Biochemist: What is the target, and where is the site?

Structural biologist: It is a YgjP-like metallopeptidase domain-containing protein from Erysipelotrichaceae, possibly just one domain of it. The site spans a strand, neighboring helices and a loop. All structures and binding outcomes here are computed rather than measured.

Biochemist: The target sequence is: MKRQWGSVTLEKRTIRLNALLTQLPKKYLEHTLCHEIAHLVIGGHNPMFYKYLTQLDPDAAMTREEMKDLVIQTDGSIIHRSH

The starting nanobody is: QVQLQESGGGLVQPGSSLRLSCAASGFPFNILGMHWVRQAPGKGPEWVSIIRLSTGSTNYATSVKGRFSISRDNPSKTLYLQMNSLRPEDSAVYYCARPGFRYLNDFEVKPPKYYRGQGTQVTVSS

Here is the predicted structure of the unmutated complex.
Amino acid sequence: MKRQWGSVTLEKRTIRLNALLTQLPKKYLEHTLCHEIAHLVIGGHNPMFYKYLTQLDPDAAMTREEMKDLVIQTDGSIIHRSH
Amino acid sequence: QVQLQESGGGLVQPGSSLRLSCAASGFPFNILGMHWVRQAPGKGPEWVSIIRLSTGSTNYATSVKGRFSISRDNPSKTLYLQMNSLRPEDSAVYYCARPGFRYLNDFEVKPPKYYRGQGTQVTVSS
């Protein structure tokens, strides 16, 4: 699956964030940024990655679960997946 | 530019308390978390704690959890570390720090640099 909220370009060592994050509560932008920072240090989604991520973002686990319910439509709009 | 200045260290006995302060300037104080890190002589840096400035959410290294408390005052741009039940192994130079970016309003940023001050010495000795 593509990185819908953020990505890292390892050669340039740059982070790009989806502009749609500005339409969401600030915590989602901050989490995405911390997630991509963690990828600059740790390449996989292993326990070390998540330990480092929670050092950058204390709310990481909760925010990650909340963001799973956000879906970007083909027209660029955001919907909340029903539970 | 980004400036961080730590203070409040000293020489204390085991079991004592100290409160460290960090004055911050030159960046948006409310966008990311700030950290305390420490470095004992002959050792590498050790991460101690984070507070997210916008929400006040915190996390701690297991070695200090329950004894140390991080806090901030956003209007004065000041970060604090309350250290209780100090032990000799807490002796170190303490730095406040943040991972930094060159700018965020274009949604492209460079890798983080750590900005930290000159540190404040904490020595716990019986």
């Amino acid at each position: 699956m593509k990185r819908q909220w953020g990505s890292v370009t390892l050669e340039k060592r740059t982070i790009r964030l989806n502009a749609l994050l500005t339409q969401l509560p600030k915590k989602y932008l901050e989490h995405t940024l911390c997630h991509e920072i963690a990828h600059l240090v740790i390449g996989g989604h292993n326990p070390m990655f998540y330990k480092y991520l929670t050092q950058l973002d204390p709310d990481a686990a909760m925010t990650r679960e909340e963001m799973k319910d956000l879906v970007i439509q083909t027209d660029g709009s955001i919907i909340h997946r029903s539970h | 530019q980004v400036q961080l200045q730590e203070s409040g260290g000293g020489l204390v006995q085991p079991g004592s308390s100290l409160r460290l302060s960090c004055a911050a300037s030159g960046f948006p104080f409310n966008i990311l978390g700030m950290h305390w890190v420490r470095q004992a002589p002959g050792k590498g840096p050790e991460w101690v704690s984070i507070i997210r400035l916008s929400t006040g959410s915190t996390n701690y290294a297991t070695s200090v959890k329950g004894r140390f408390s991080i806090s901030r005052d956003n209007p004065s741009k000041t970060l604090y570390l309350q250290m209780n039940s100090l032990r000799p192994e807490d002796s170190a130079v303490y730095y406040c720090a943040r991972p930094g970016f060159r700018y965020l309003n274009d949604f492209e940023v460079k890798p983080p640099k750590y900005y930290r001050g000159q540190g404040t010495q904490v020595t716990v000795s019986s």

Numbering is sequential along each chain. What does Thr58→Met + Glu108→Val + Val109→Trp do, across the binder's CDR2 and CDR3 loops?

Structural biologist: It is predicted to weaken binding. Neither the starting design, our parent, nor this variant can be placed reliably on the target, so contacts offer no explanation.

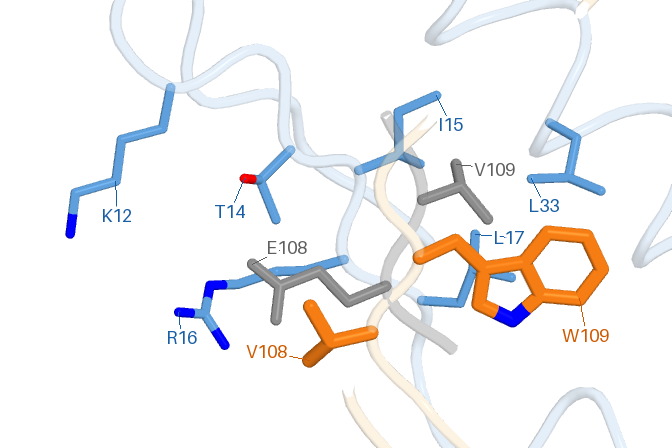
Val109→Trp and Glu108→Val near target Ile15, Arg16 and Leu17, with old side chains gray, new ones orange and target residues blue. Throughout, dashed lines are the polar contacts of just the one model drawn; the text counts only contacts that most of the models share.

Biochemist: What about Val109→Leu alone?

Structural biologist: Predicted affinity falls. Leucine lengthens this hydrophobic side chain, but its partners remain uncertain.

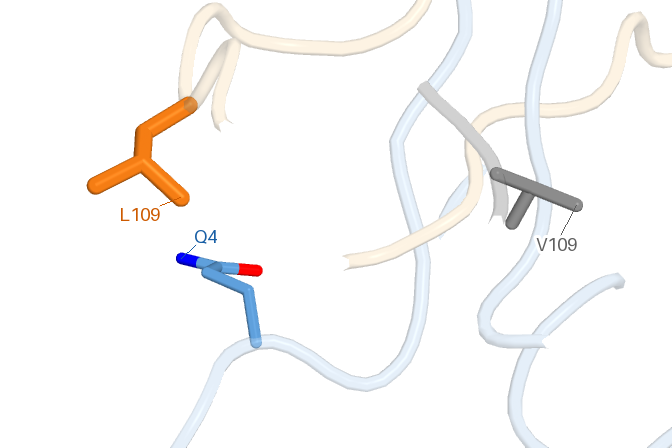
Val109→Leu near target Gln4, with the parent overlaid on the variant's pose.

Biochemist: And Arg52→Ser, in CDR2?

Structural biologist: The calculation disfavors it. A long, positive side chain becomes small and polar, with no dependable complex to interpret.

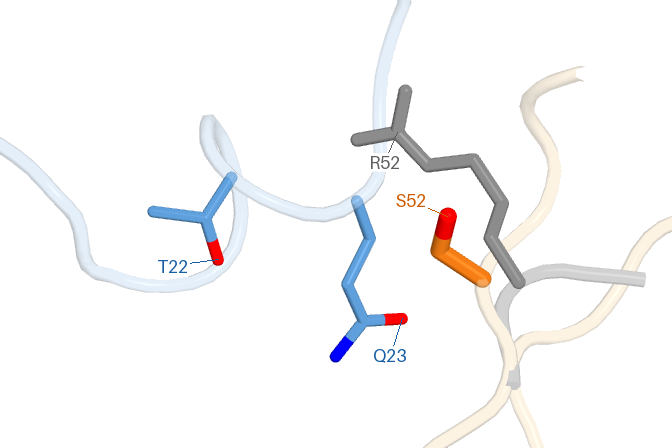
Arg52→Ser near target Thr22 and Gln23, with the parent overlaid on the variant's pose.

Biochemist: How does nearby Ile50→Phe fare?

Structural biologist: Binding is predicted to weaken. Where the aromatic ring would sit is unclear, and the starting design remains the parent.

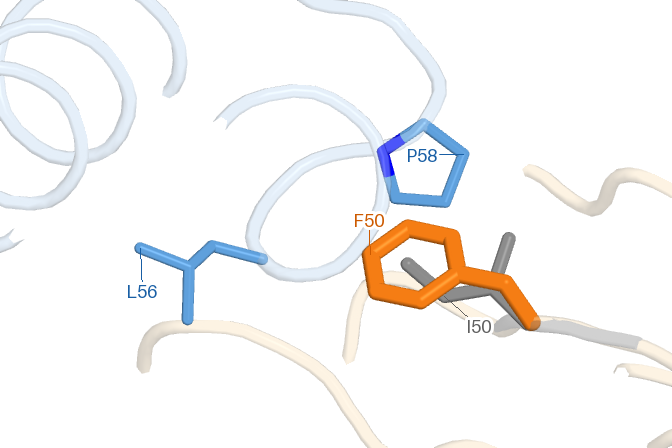
Ile50→Phe near target Leu56 and Pro58, with the parent overlaid on the variant's pose.

Biochemist: What happens with Arg52→Ser + Pro111→Leu + Pro112→Leu?

Structural biologist: Predicted affinity rises, making this the parent. A credible complex now emerges. Binder Ser52 hydrogen-bonds to target Glu30 and rests against Pro58. In CDR3, Leu111 forms a backbone-to-backbone hydrogen bond with target Arg13 and nestles against Ile37 and Leu40, while binder Leu112 only grazes Arg13. Proline lacks a backbone NH, so replacing it may help CDR3 pair with the target strand. Still, no single substitution can take the credit, and Ser52 alone was disfavored.

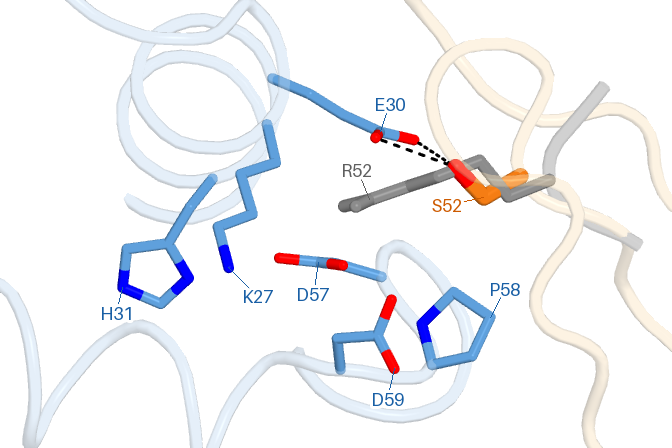
Arg52→Ser amid target Glu30, Asp57, Pro58 and Asp59.

Biochemist: From that parent, what does Thr55→Ser do in CDR2?

Structural biologist: It is predicted to weaken binding sharply. Thr55 lies against target Lys27 and hydrogen-bonds to Asp59, whereas the variant has no reliable placement. Serine keeps the hydroxyl, which suggests that threonine's methyl group matters for packing or loop shape.

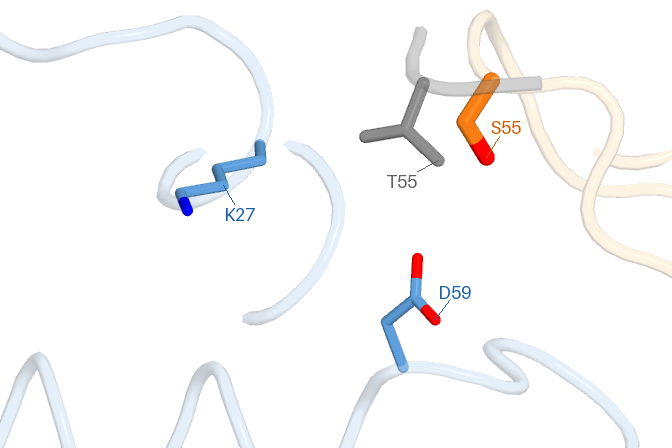
Thr55→Ser beside target Lys27 and Asp59.

Biochemist: And Ile31→Val + Thr55→Ser + Lys110→Thr, one in each CDR?

Structural biologist: Predicted affinity falls steeply. In the parent, Ile31 meets target Leu29 and Leu33, while Lys110 hydrogen-bonds to the target's Lys12 backbone and leans on Thr14. With all three side chains shortened, the complex becomes uncertain. Ser55 is already costly alone, so the other two cannot be judged.

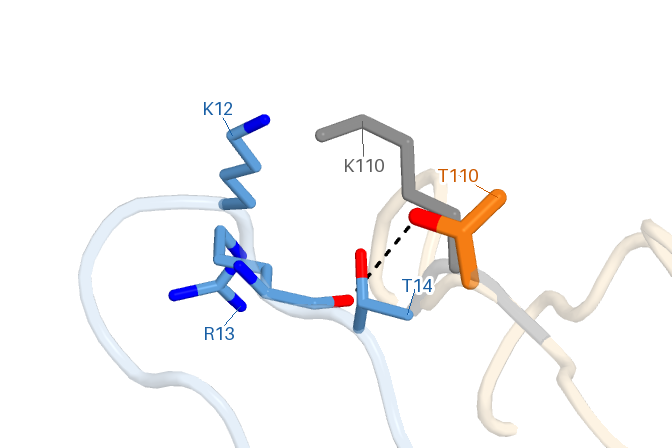
Lys110→Thr beside target Lys12, Arg13 and Thr14.

Biochemist: What of Ile31→His + Gly33→Ile + Glu108→Trp?

Structural biologist: This step is strongly disfavored by the calculation, and no trustworthy arrangement remains. Histidine brings polarity to a hydrophobic contact, isoleucine adds bulk where CDR1's Gly33 skims target Glu30, and tryptophan cannot keep Glu108's salt bridge to target Arg16. Any of these could contribute.

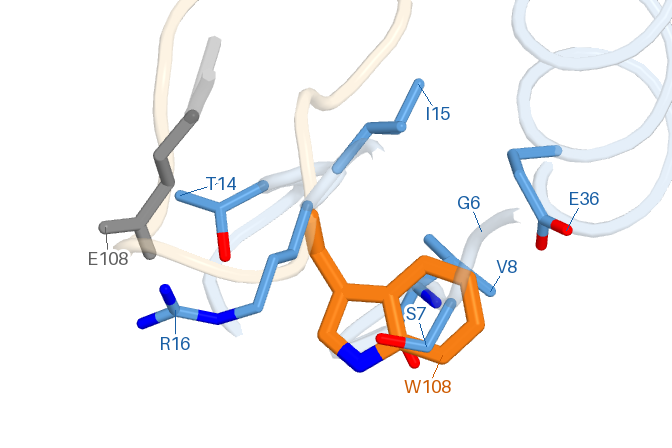
Glu108→Trp, overlaid on the parent's pose, near target Thr14, Ile15 and Arg16.

Biochemist: How about Gly33→Tyr + Thr55→Trp?

Structural biologist: Modelled binding is much weaker, and the binder's position is unresolved. Tyrosine may crowd target Glu30, while tryptophan removes the hydroxyl available to target Asp59. Their effects cannot be separated.

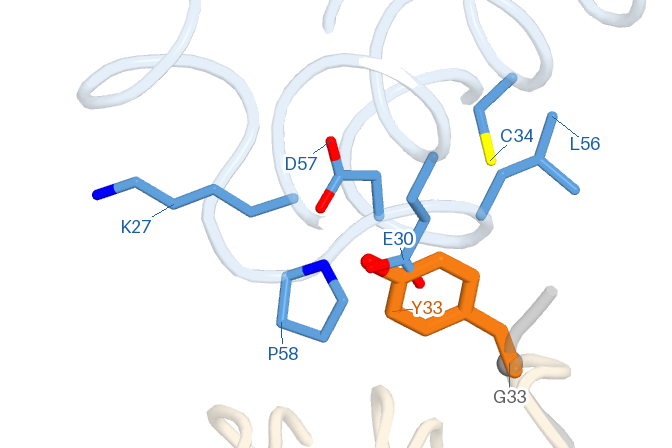
Gly33→Tyr, overlaid on the parent's pose, near target Glu30, Cys34 and Leu56.

Biochemist: What does Thr58→Gln do in CDR2?

Structural biologist: Predicted affinity is essentially unchanged, so the parent stays. Either side chain only brushes the target's Pro58, suggesting a peripheral position.

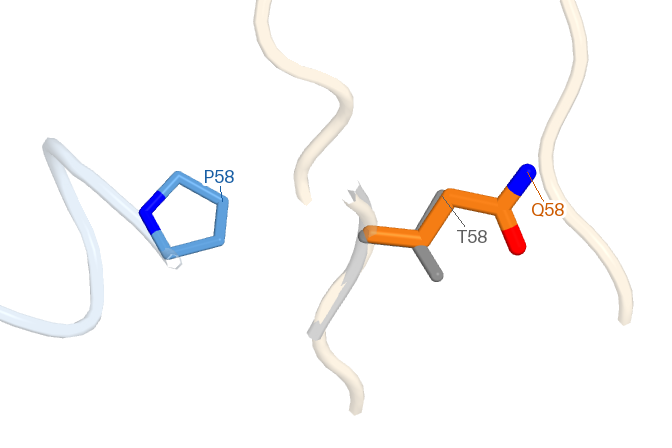
Binder Thr58→Gln beside target Pro58.

Biochemist: And Leu53→Ala, in the same loop?

Structural biologist: It is predicted to strengthen binding greatly and is carried forward. Leu53 hardly reaches target Glu30, whereas Ala53 hydrogen-bonds to it through the backbone. Binder Ser54 gains its own backbone bond to Glu30 and contact with Lys27. Farther away, binder Leu111 picks up target Ile15, although Lys110 loses its contact with target Thr14. The smaller side chain probably lets CDR2 settle around the glutamate's carboxylate.

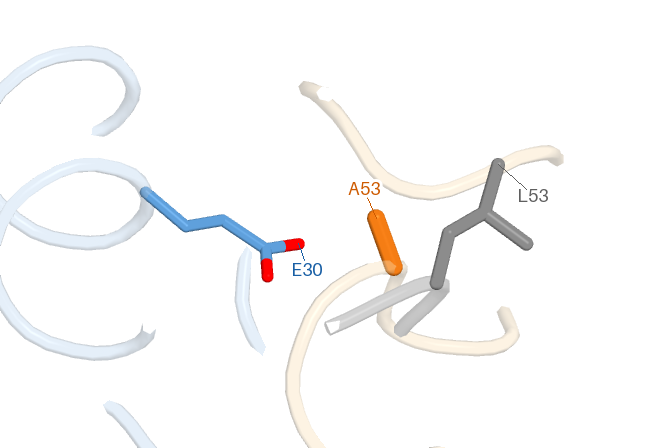
Leu53→Ala beside target Glu30.

Biochemist: What follows from Gly33→Arg in CDR1?

Structural biologist: A large drop in predicted affinity. In this parent, the Gly33 backbone hydrogen-bonds to target Glu30; with arginine, the binder cannot be placed with confidence. Despite its complementary charge, arginine probably lacks room, which would also fit the isoleucine and tyrosine variants.

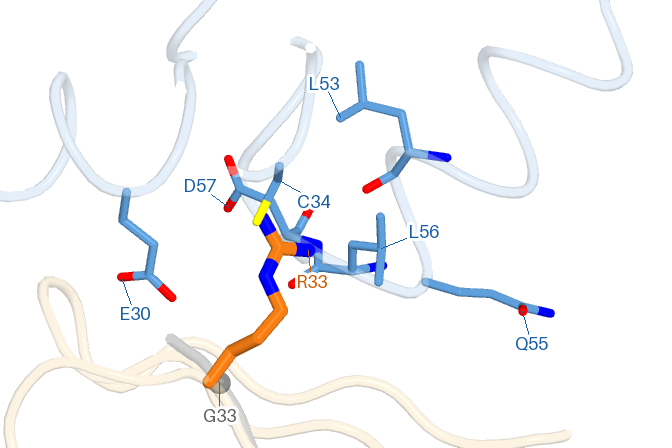
Gly33→Arg, overlaid on the parent's pose, near target Glu30, Cys34 and Asp57.

Biochemist: How does Leu104→Asn fare in CDR3?

Structural biologist: The calculation strongly disfavors it. Both residues make only glancing contact with target Thr14, so the local contacts do not explain this. Binder Val109 and Leu111 both lose their packing against target Ile15, however, so Leu104 may support the loop's shape.

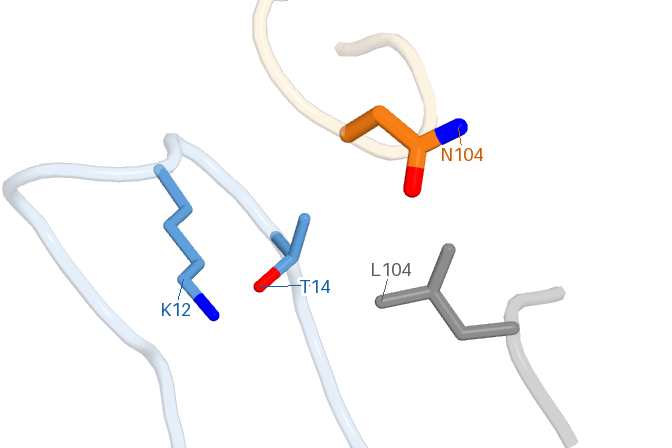
Leu104→Asn near target Lys12 and Thr14, with the parent overlaid on the variant's pose.

Biochemist: And Val109→Leu + Tyr114→Trp, both in CDR3?

Structural biologist: The pair is favored by the calculation and joins the parent. Residue 109 keeps its backbone pairing with target Ile15, while its packing shifts from Ile15 to Leu17 and Leu33. Residue 114 trades a hydrogen bond to target Tyr52 for contact with Leu56. Better hydrophobic fit is plausible, but neither substitution is isolated here. Leu109 alone was disfavored in the starting design, so any benefit seems to depend on context.

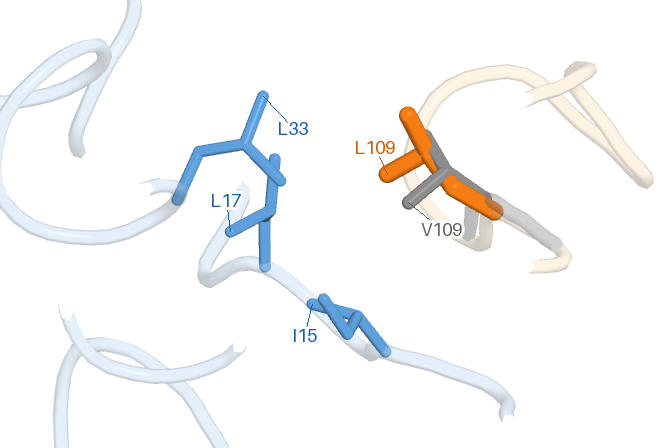
Val109→Leu among target Ile15, Leu17 and Leu33.

Biochemist: What about His35→Trp + Leu109→Phe + Lys110→Leu?

Structural biologist: Predicted affinity falls markedly. In CDR1, Trp35 keeps histidine's contact with target Leu56, adds Tyr52 and Gln55, and hydrogen-bonds to the Gln55 backbone. Binder Ile50 and Phe107 also gain contacts, with target Gln55 and Leu17 respectively. But Phe109 loses target Leu33 while retaining Leu17 and the backbone pairing, and Leu110 exchanges the hydrogen bond to target Lys12 for packing against Arg13. Those losses, or strain from the larger rings, may outweigh the added contacts.

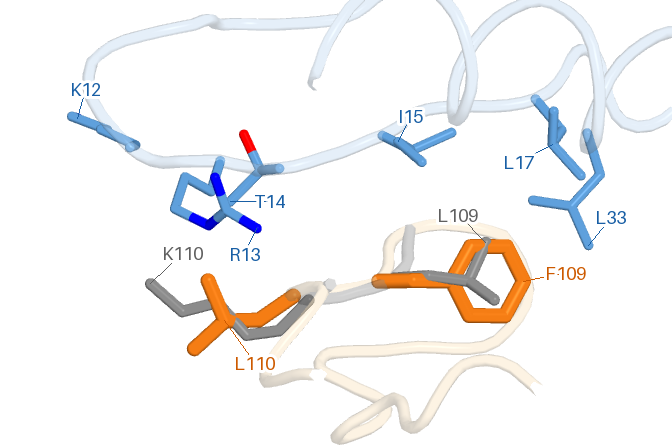
Leu109→Phe and Lys110→Leu near target Lys12, Arg13, Leu17 and Leu33.

Biochemist: What does Ser52→Asn do in CDR2?

Structural biologist: It is predicted to weaken binding substantially. Serine's hydrogen bond to target Glu30 gives way to one with Asp57, and binder Asn52 and Asn59 both settle against target Pro58. These contacts apparently cannot replace the bond to Glu30.

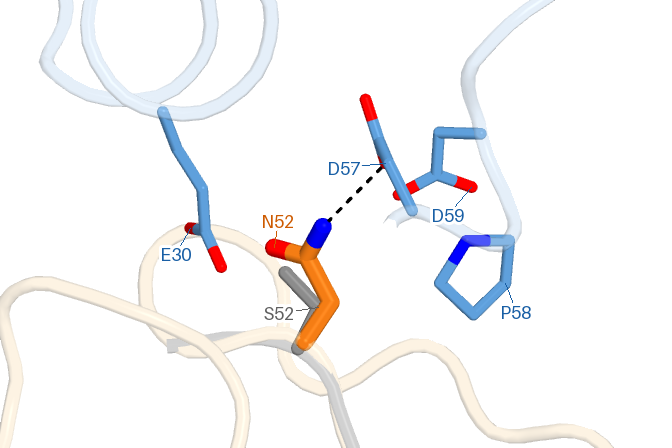
Ser52→Asn among target Glu30, Asp57 and Pro58.

Biochemist: Which design comes out best overall?

Structural biologist: The one carrying Arg52→Ser + Leu53→Ala + Val109→Leu + Pro111→Leu + Pro112→Leu + Tyr114→Trp. Its predicted binding is far stronger than the starting design's, and its interface is modelled with confidence.

Its sequence is: QVQLQESGGGLVQPGSSLRLSCAASGFPFNILGMHWVRQAPGKGPEWVSIISASTGSTNYATSVKGRFSISRDNPSKTLYLQMNSLRPEDSAVYYCARPGFRYLNDFELKLLKWYRGQGTQVTVSS

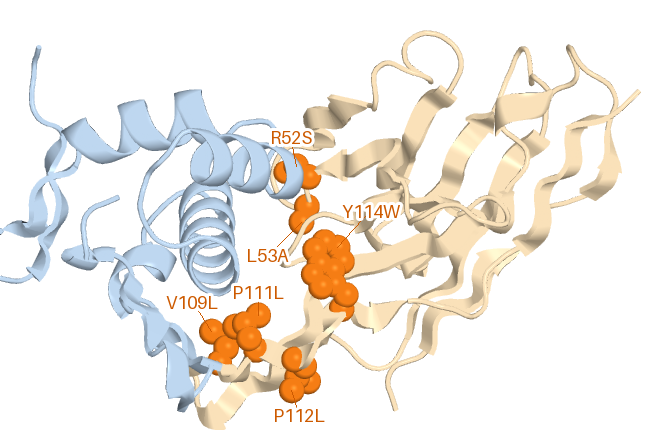
The whole final complex, with the target pale blue, the binder pale orange and side chains that differ from the start as orange spheres.

Biochemist: So what does this target want from a binder?

Structural biologist: The predictions favor small residues around target Glu30, which takes hydrogen bonds from binder Gly33, Ser52, Ala53 and Ser54, largely through their backbones. Beside them, threonine is preferred at binder position 55, against target Lys27 and Asp59.

They also favor a CDR3 that pairs with the target strand, joining the backbones of Phe107, Leu109 and Leu111 to target Leu17, Ile15 and Arg13. Between those hydrophobic binder residues, acidic Glu108 meets target Arg16 and Lys110 bonds to the target's Lys12 backbone. Aliphatic side chains at binder positions 31, 32, 109 and 111 cover target Leu29, Leu33, Ile37 and Leu40, while the binder's His35, Ile50 and Trp114 gather around target Leu56.

The calculations argue against bulk at binder positions 33 and 53, asparagine at 52 or 104, serine at 55, and probably the proline pair at 111 and 112. Close fit and preserved hydrogen bonds appear to matter more than extra contacts from larger side chains.